# Editing a minibinder against cytochrome c class I

The target was cytochrome c class I from Thermaceae.

Target sequence: MRVWGRTLLVALLLGGLALAQDGLGAQVYQQCAGCHQESGMGLPGIFPPLAGTLPRIAAAEGGRDYLIRVVLFGMMGPIESVNGSYNGQMPAWGGSFDDAQIAAVLNYVLTAWGNDALLPKGWEAIAPEEVQAARVEDLKPQEVLKLRPKVEFGE

Starting binder: DPLAEFLGMSPEEREEMLRQMEQSMRSMRQFLAQYKGKEDSEEYRQMRDQLERLEEEYRQMKYENQ

Modelled complex:
């Protein structure tokens, strides 16, 4: 008469998406951390912050496409960020990383440092296929700058 | 202006930023070393230019911080 199953473990799968992104994205980010730092805060006046800023950019019109192309082709020129202006260049990484690696590092930086809480509701992870599609465009870093959406970093 | 940002920091914050800049320069030098035989690549040129800019900013900040 005593048949008690121990099948209450199914709830453990709620974080599956986050677990799928931890390894590759964080690993690739080690190449970025020299400039953007482990904290994602960059260096004031030299390397712009990613923490607290990238979700705002990603949510803006064209921002998702912009971020993919920044990593693929690099970027050069003046930008505004939360803590002032920056004017330099980010290297192109399209020759160093494949599409899965670029998607993974973008998803990492969009969710690390509390950024996941700033993403719009219903945000979907960047797929390697989106990176693949963008790769054929062969943009110059100055052309990538023109894709940057206007974003207000108030408050 | 990076120098203006730096000079507005507390002494403790300035010391930490200089340490972070030194770490960044080491990482960039390691990246460049991995490109031995590929010095004509766009990736190498872009990182070298970034390193040179960072070294100049570091020199100026170090000088002003004494």
């Amino acid at each position: 008469m005593r048949v008690w199953g121990r099948t209450l473990l199914v709830a453990l799968l709620l974080g599956g998406l986050a677990l799928a992104q931890d390894g590759l994205g964080a690993q690739v980010y080690q190449q970025c951390a020299g400039c953007h730092q482990e904290s994602g805060m960059g260096l004031p006046g030299i390397f712009p912050p990613l923490a607290g800023t990238l979700p705002r950019i990603a949510a803006a019109e064209g921002g998702r496409d912009y971020l993919i192309r920044v990593v693929l082709f690099g970027m050069m020129g003046p930008i505004e960020s939360v803590n002032g202006s920056y004017n330099g260049q980010m290297p192109a990484w399209g020759g160093s990383f494949d599409d899965a690696q670029i998607a993974a590092v973008l998803n990492y930086v969009l969710t690390a440092w509390g950024n996941d809480a700033l993403l719009p509701k219903g945000w979907e992870a960047i797929a390697p296929e989106e990176v693949q599609a963008a790769r054929v465009e062969d943009l110059k870093p100055q052309e990538v700058l023109k894709l940057r959406p206007k974003v207000e970093f108030g408050e | 202006d990076p120098l203006a940002e730096f000079l507005g920091m507390s002494p403790e914050e300035r010391e930490e930023m200089l340490r972070q800049m030194e770490q960044s320069m080491r990482s960039m030098r390691q990246f460049l070393a991995q490109y031995k035989g590929k010095e004509d690549s766009e990736e190498y040129r872009q990182m070298r230019d970034q390193l040179e800019r960072l070294e100049e900013e570091y020199r100026q900040m170090k000088y002003e911080n004494q």

Every structure and binding outcome described here came from computation rather than experiment.

## Trial 1: P2D and Q50N

The P2D/Q50N variant was predicted to bind more loosely than the starting design, which remained the baseline. Binder Pro2 had rested against target Gly45 and Ile46, while binder Gln50 had packed against target Gln89 and hydrogen-bonded to its backbone. The variant could not be placed reliably, so its contacts were unknown.

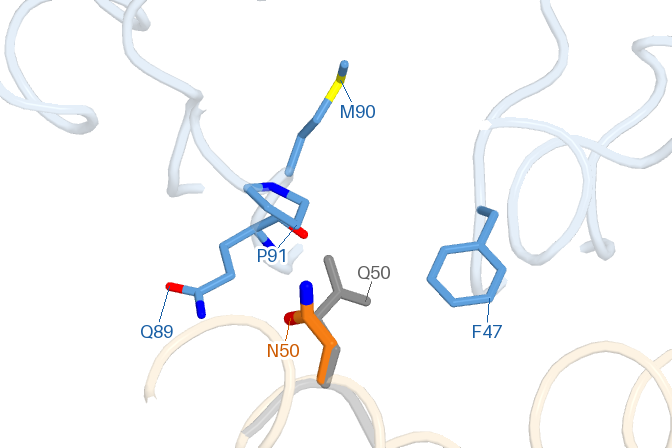
Q50N laid onto the earlier pose, with the old side chain gray, the new one orange, and target Phe47, Gln89, Met90 and Pro91 blue. Here and below, any dashes link polar atoms that lie close in one sampled model; the description keeps to bonds found in a majority of the models.

## Trial 2: M21N and Q50Y

Introducing M21N and Q50Y brought a decline in predicted binding. The edits replaced binder Met21, a nonpolar partner for target Ile46, and put a bulky ring where the binder had met target Gln89. Either could have hurt, but no dependable pose emerged.

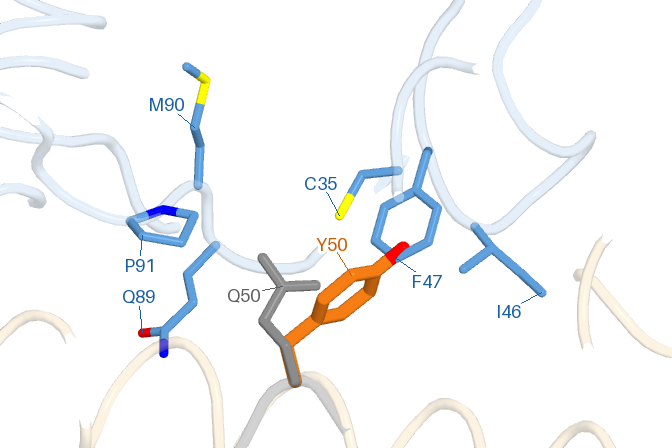
Q50Y laid onto the earlier pose, with target Cys35, Ile46, Phe47, Gln89, Met90 and Pro91.

## Trial 3: Q20K and E43Y

By the model's reckoning, Q20K with E43Y made a weaker binder than the baseline. Binder Gln20 had lain against target Leu43, whereas binder Glu43 had only grazed target Ala92 and Gly95. The variant's position was uncertain, and neither edit could be singled out.

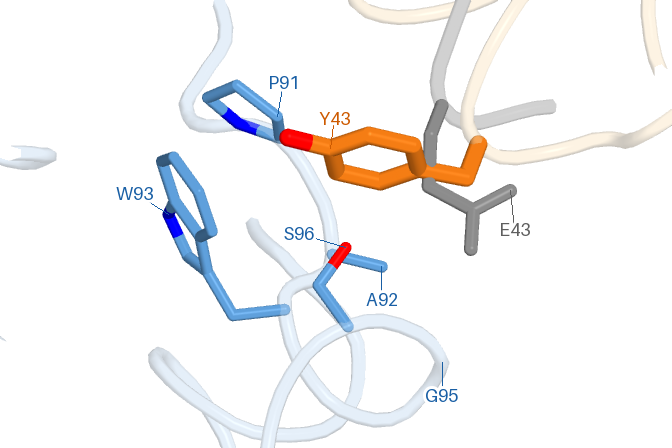
E43Y with target Pro91, Ala92, Trp93, Gly95 and Ser96.

## Trial 4: E5T

E5T appeared to leave predicted affinity higher and was carried forward. In the binder's first helix, Glu5 had merely brushed target Pro44 and Asn83, but Thr5 packed against that proline. Threonine's compact, methyl-bearing side chain probably suited the nonpolar ring better than a flexible, charged one.

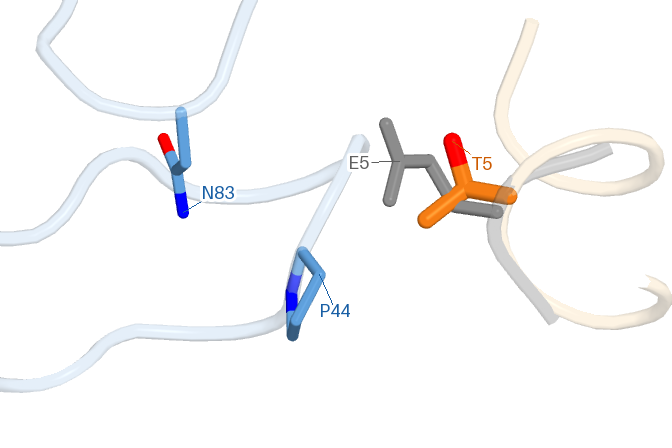
E5T with target Pro44 and Asn83.

## Trial 5: M61F and E64A

The M61F/E64A variant was predicted to bind on par with the baseline and was not kept. Binder Phe61 settled against target Ile46, which Met61 had scarcely reached, and binder position 64 made no lasting contact with either side chain. Binder Glu43 and Glu57 also gained packing against target Gly95 and Ile46, respectively. The contacts did not explain why this brought no benefit.

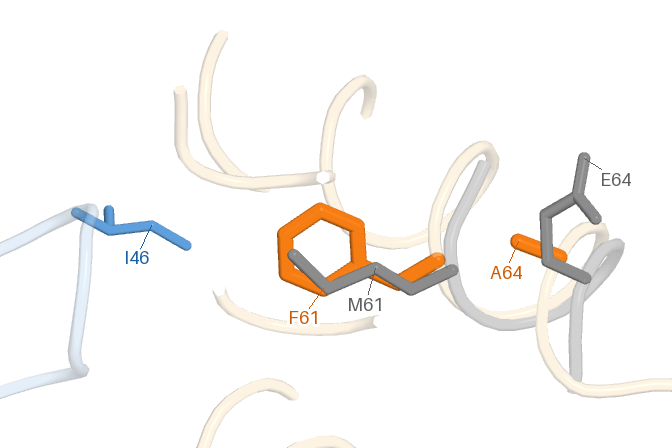
M61F and E64A with target Ile46.

## Trial 6: P2Y and M17F

Making P2Y and M17F brought a steep decline in predicted binding. Binder Pro2 and Met17 had together covered the target loop from Pro44 to Ile46. Aromatic rings may have been too bulky there, though the variant had no trustworthy pose to show it.

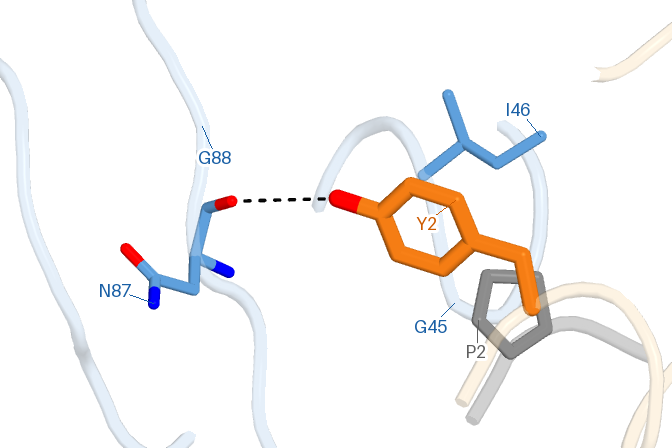
P2Y with target Gly45, Ile46, Asn87 and Gly88.

## Trial 7: M21Y

As modelled, M21Y made a far weaker binder than the baseline. Met21, in the binder's second helix, had packed against target Ile46, and this edit alone left the complex without a clear arrangement. A flexible nonpolar chain probably fitted where a rigid, hydroxyl-tipped ring could not.

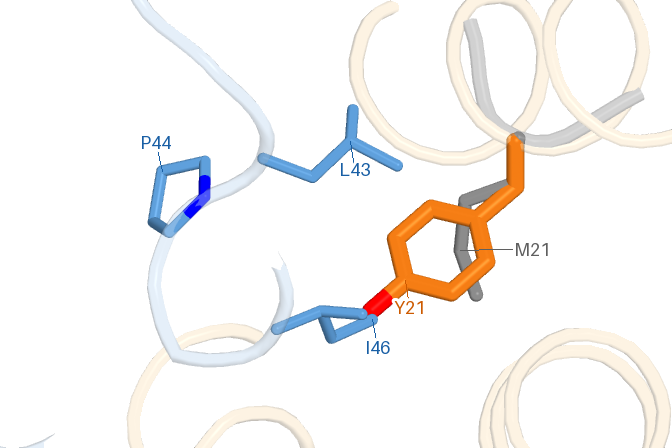
M21Y laid onto the earlier pose, with target Leu43, Pro44 and Ile46.

## Trial 8: S24V and F31I

S24V with F31I seemed to leave computed affinity much lower. Binder Ser24 had hydrogen-bonded to target Gln37 and the backbone of target Gly34, and binder Phe31 had leaned on target Trp93. Valine lacked the hydroxyl and isoleucine the aromatic face. Either loss could have mattered, and the new contacts were unresolved.

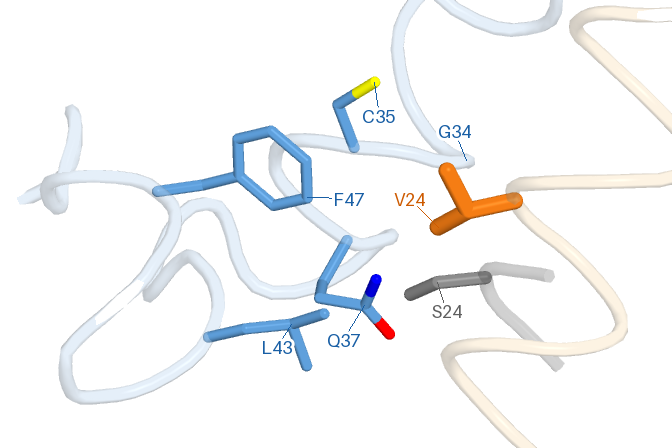
S24V with target Gly34, Cys35, Gln37, Leu43 and Phe47.

## Trial 9: E43S and R53L

The E43S/R53L variant was expected to bind more loosely than the baseline. Binder Glu43 had only skimmed the target, but binder Arg53 had hydrogen-bonded to the backbone of target Asn87. Leucine's side chain could not make that bond, a plausible cause that the uncertain pose left unconfirmed.

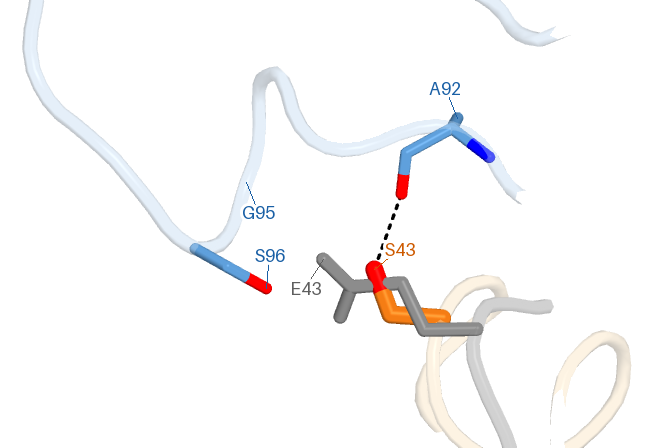
E43S with target Ala92, Gly95 and Ser96.

## Trial 10: P2R and M61V

When P2R and M61V were introduced, predicted binding fell sharply. No reliable placement was found. Binder Met61 had hardly touched target Ile46, so replacing the better-packed binder Pro2 with a long, charged residue seemed the likelier cause, although neither edit was tried alone.

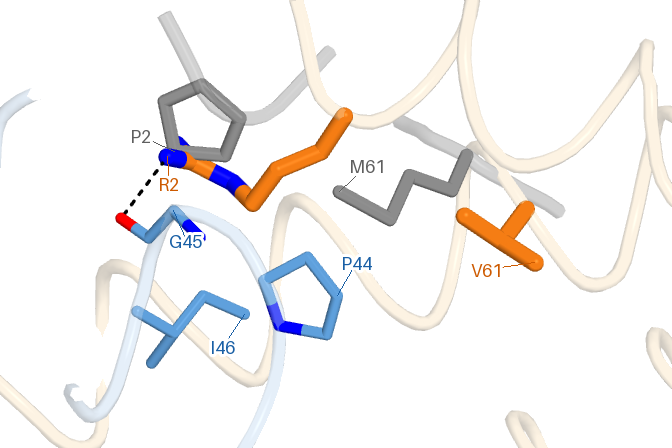
P2R and M61V with target Pro44, Gly45 and Ile46.

## Trial 11: M28A

The model judged M28A a weaker binder than the baseline. Binder Met28 had reached target Phe47, whereas Ala28 kept no consistent contact with the target. Alanine was probably too small to fill this part of the interface.

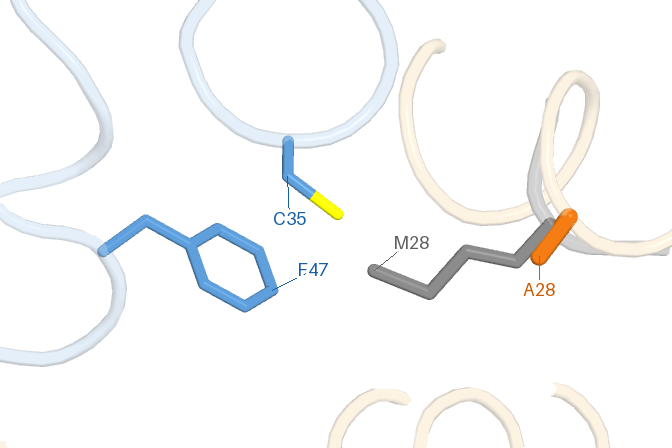
M28A with target Cys35 and Phe47.

## Trial 12: S24N and R53L

S24N with R53L appeared to leave predicted affinity far lower. Both edits replaced binder side chains that had hydrogen-bonded to the target backbone, at Gly34 and Asn87, and the resulting pose was doubtful. R53L had fared less badly alongside E43S, suggesting that asparagine, although polar, substituted poorly for binder Ser24.

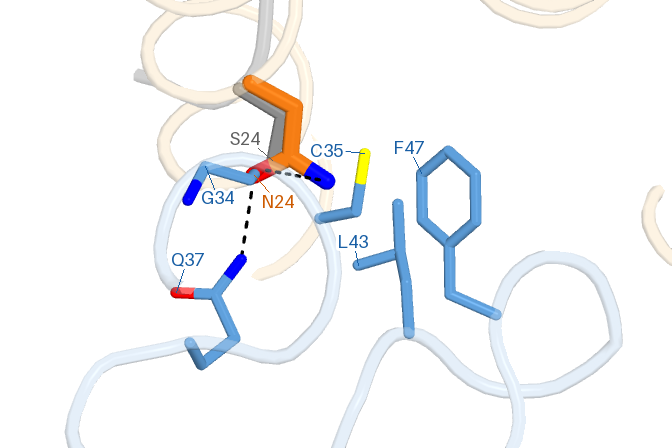
S24N with target Gly34, Cys35, Gln37, Leu43 and Phe47.

## Trial 13: S24D and Y35N

The S24D/Y35N variant was predicted to bind far more loosely than the baseline. Binder Ser24 had hydrogen-bonded to target Gly34 and Gln37, and binder Tyr35 to target Ser96. Charged aspartate could not donate a hydrogen bond as serine could, and asparagine lacked tyrosine's reach. Without a credible pose, both explanations remained inferences.

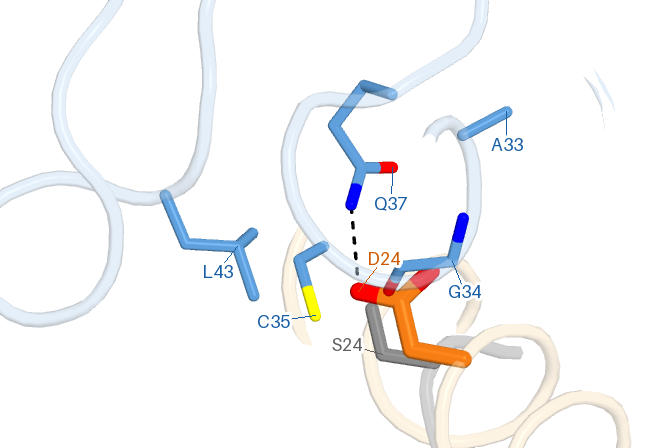
S24D with target Ala33, Gly34, Cys35, Gln37 and Leu43.

## Trial 14: K36E and Q50I

Introducing K36E and Q50I brought a large improvement in predicted binding, and both joined the baseline. Binder position 36, in a loop, had no persistent target contact before or after. In the binder's third helix, Ile50 traded glutamine's hydrogen bond to the target Gln89 backbone for packing against target Phe47, Gln89 and Pro91. That exchange probably drove the gain, although it was not isolated. A branched hydrocarbon may have matched this largely nonpolar patch in a way that polar asparagine and bulky tyrosine had not.

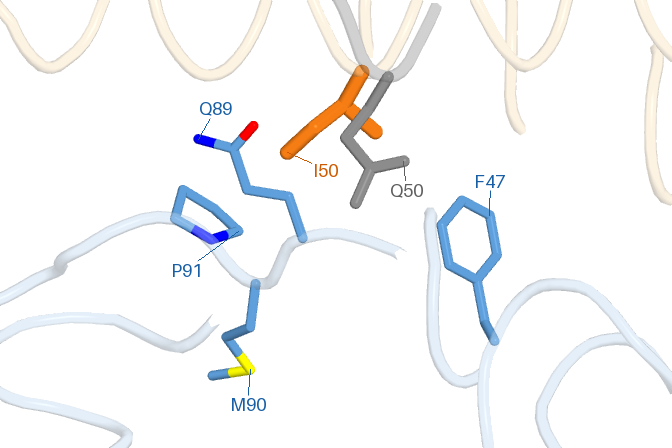
Q50I with target Phe47, Gln89, Met90 and Pro91.

## Trial 15: L54R

By the model's reckoning, L54R made a far weaker binder than the baseline. Binder Arg54 still lay against target Ile46 and Phe47, as leucine had, but binder Ser24 lost its hydrogen bond to target Gln37. Placing a charge against these nonpolar residues was probably costly and may have shifted the wider fit.

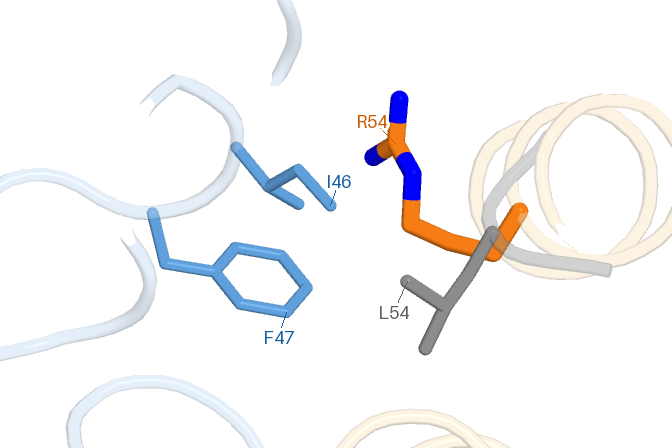
L54R with target Ile46 and Phe47.

## Trial 16: M28L and E43I

M28L with E43I seemed to leave computed affinity higher, and both were carried forward. Binder Ile43 packed against target Pro91 and Trp93, whereas glutamate had made only glancing contacts nearby. Binder Leu28 gave up methionine's packing against target Phe47 and just brushed target Cys35, though it retained bulk that alanine had lacked.

Elsewhere, binder Met17 gained packing against target Pro44, binder Tyr35 lost its bond to target Ser96, and binder Met47 lost its packing against target Trp93. Isoleucine's new nonpolar contacts plausibly outweighed the losses, but the two edits were not separated.

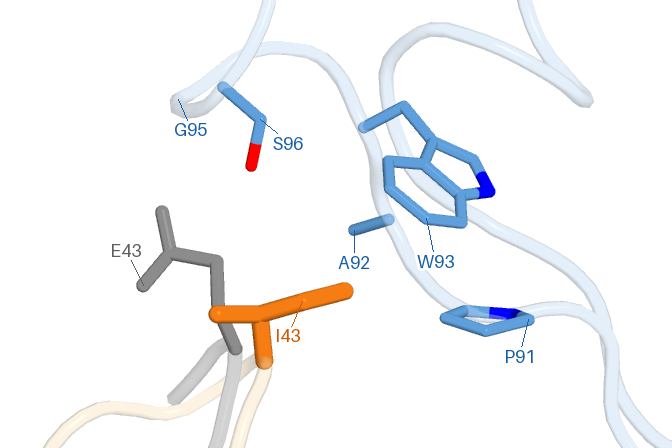
E43I with target Pro91, Ala92, Trp93, Gly95 and Ser96.

## Trial 17: Q46S

The Q46S variant was predicted to bind about as well as the baseline and was not adopted. Binder Ser46 stayed against target Pro91 but lost glutamine's packing against target Gln89 and its hydrogen bond to the target Ala92 backbone. Those interactions apparently added little net benefit.

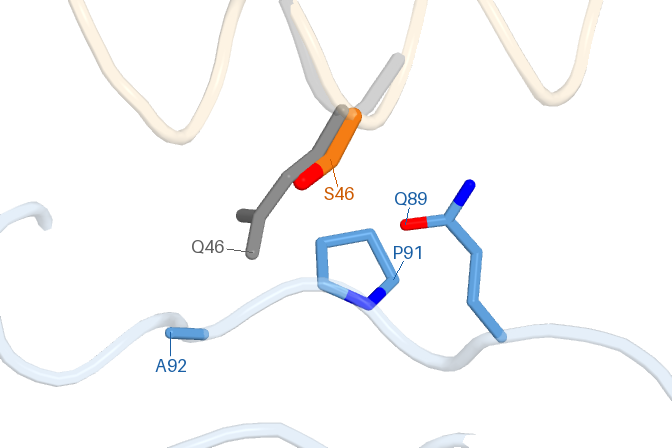
Q46S with target Gln89, Pro91 and Ala92.

## Trial 18: S27T and E57H

Making S27T and E57H brought essentially no change in predicted binding, so the baseline stood. Binder Thr27 and His57 turned marginal contacts into packing against target Gly34 and Ile46, respectively. Closer contact again failed to account for the outcome.

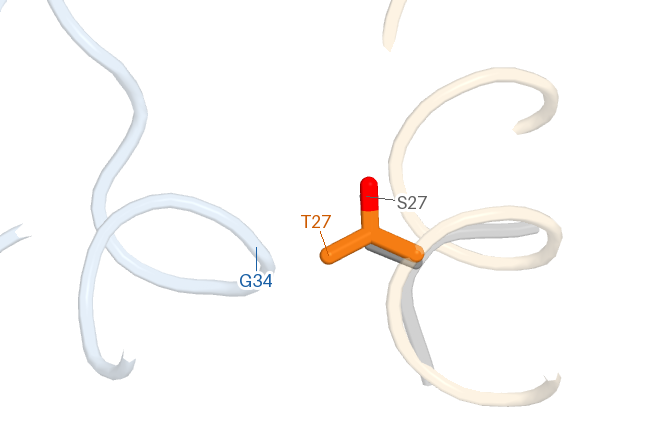
S27T with target Gly34.

## The final design: E5T, M28L, K36E, E43I and Q50I

The best design was the one from trial 16. It was predicted to bind far better than the starting binder, with a confidently modelled interface.

Final binder: DPLATFLGMSPEEREEMLRQMEQSMRSLRQFLAQYEGKEDSEIYRQMRDILERLEEEYRQMKYENQ

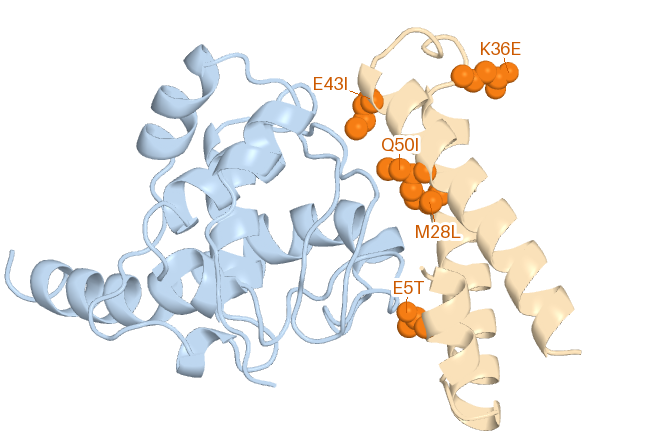
The whole final complex, with the target pale blue, the binder pale orange and the side chains that differ from the start as orange spheres.

## What the predictions favored

The predictions favored nonpolar side chains of moderate size against two target loops. Binder Pro2, Thr5, Met9, Met17, Met21 and Leu54 covered target Pro44 to Phe47, with threonine preferred to glutamate at position 5. Binder Phe31, Ile43, Met47 and Ile50 met the loop bearing target Pro91 and Trp93, and Ile50 bridged both loops. Binder position 28 appeared to need more bulk than alanine offered.

Among the binder's polar residues, the predictions favored keeping the small hydroxyl of Ser24 beside target Gly34 and Gln37, and probably Arg53 beside target Asn87, although both were edited only in pairs. The hydrogen bonds from binder Tyr35 and Gln46 seemed dispensable.

The clearest things to avoid in the binder were tyrosine at position 21 and arginine at position 54. Every variant that replaced Pro2 or Ser24 was also predicted to bind more weakly, while extra packing from positions 27, 57 and 61 offered no computed advantage.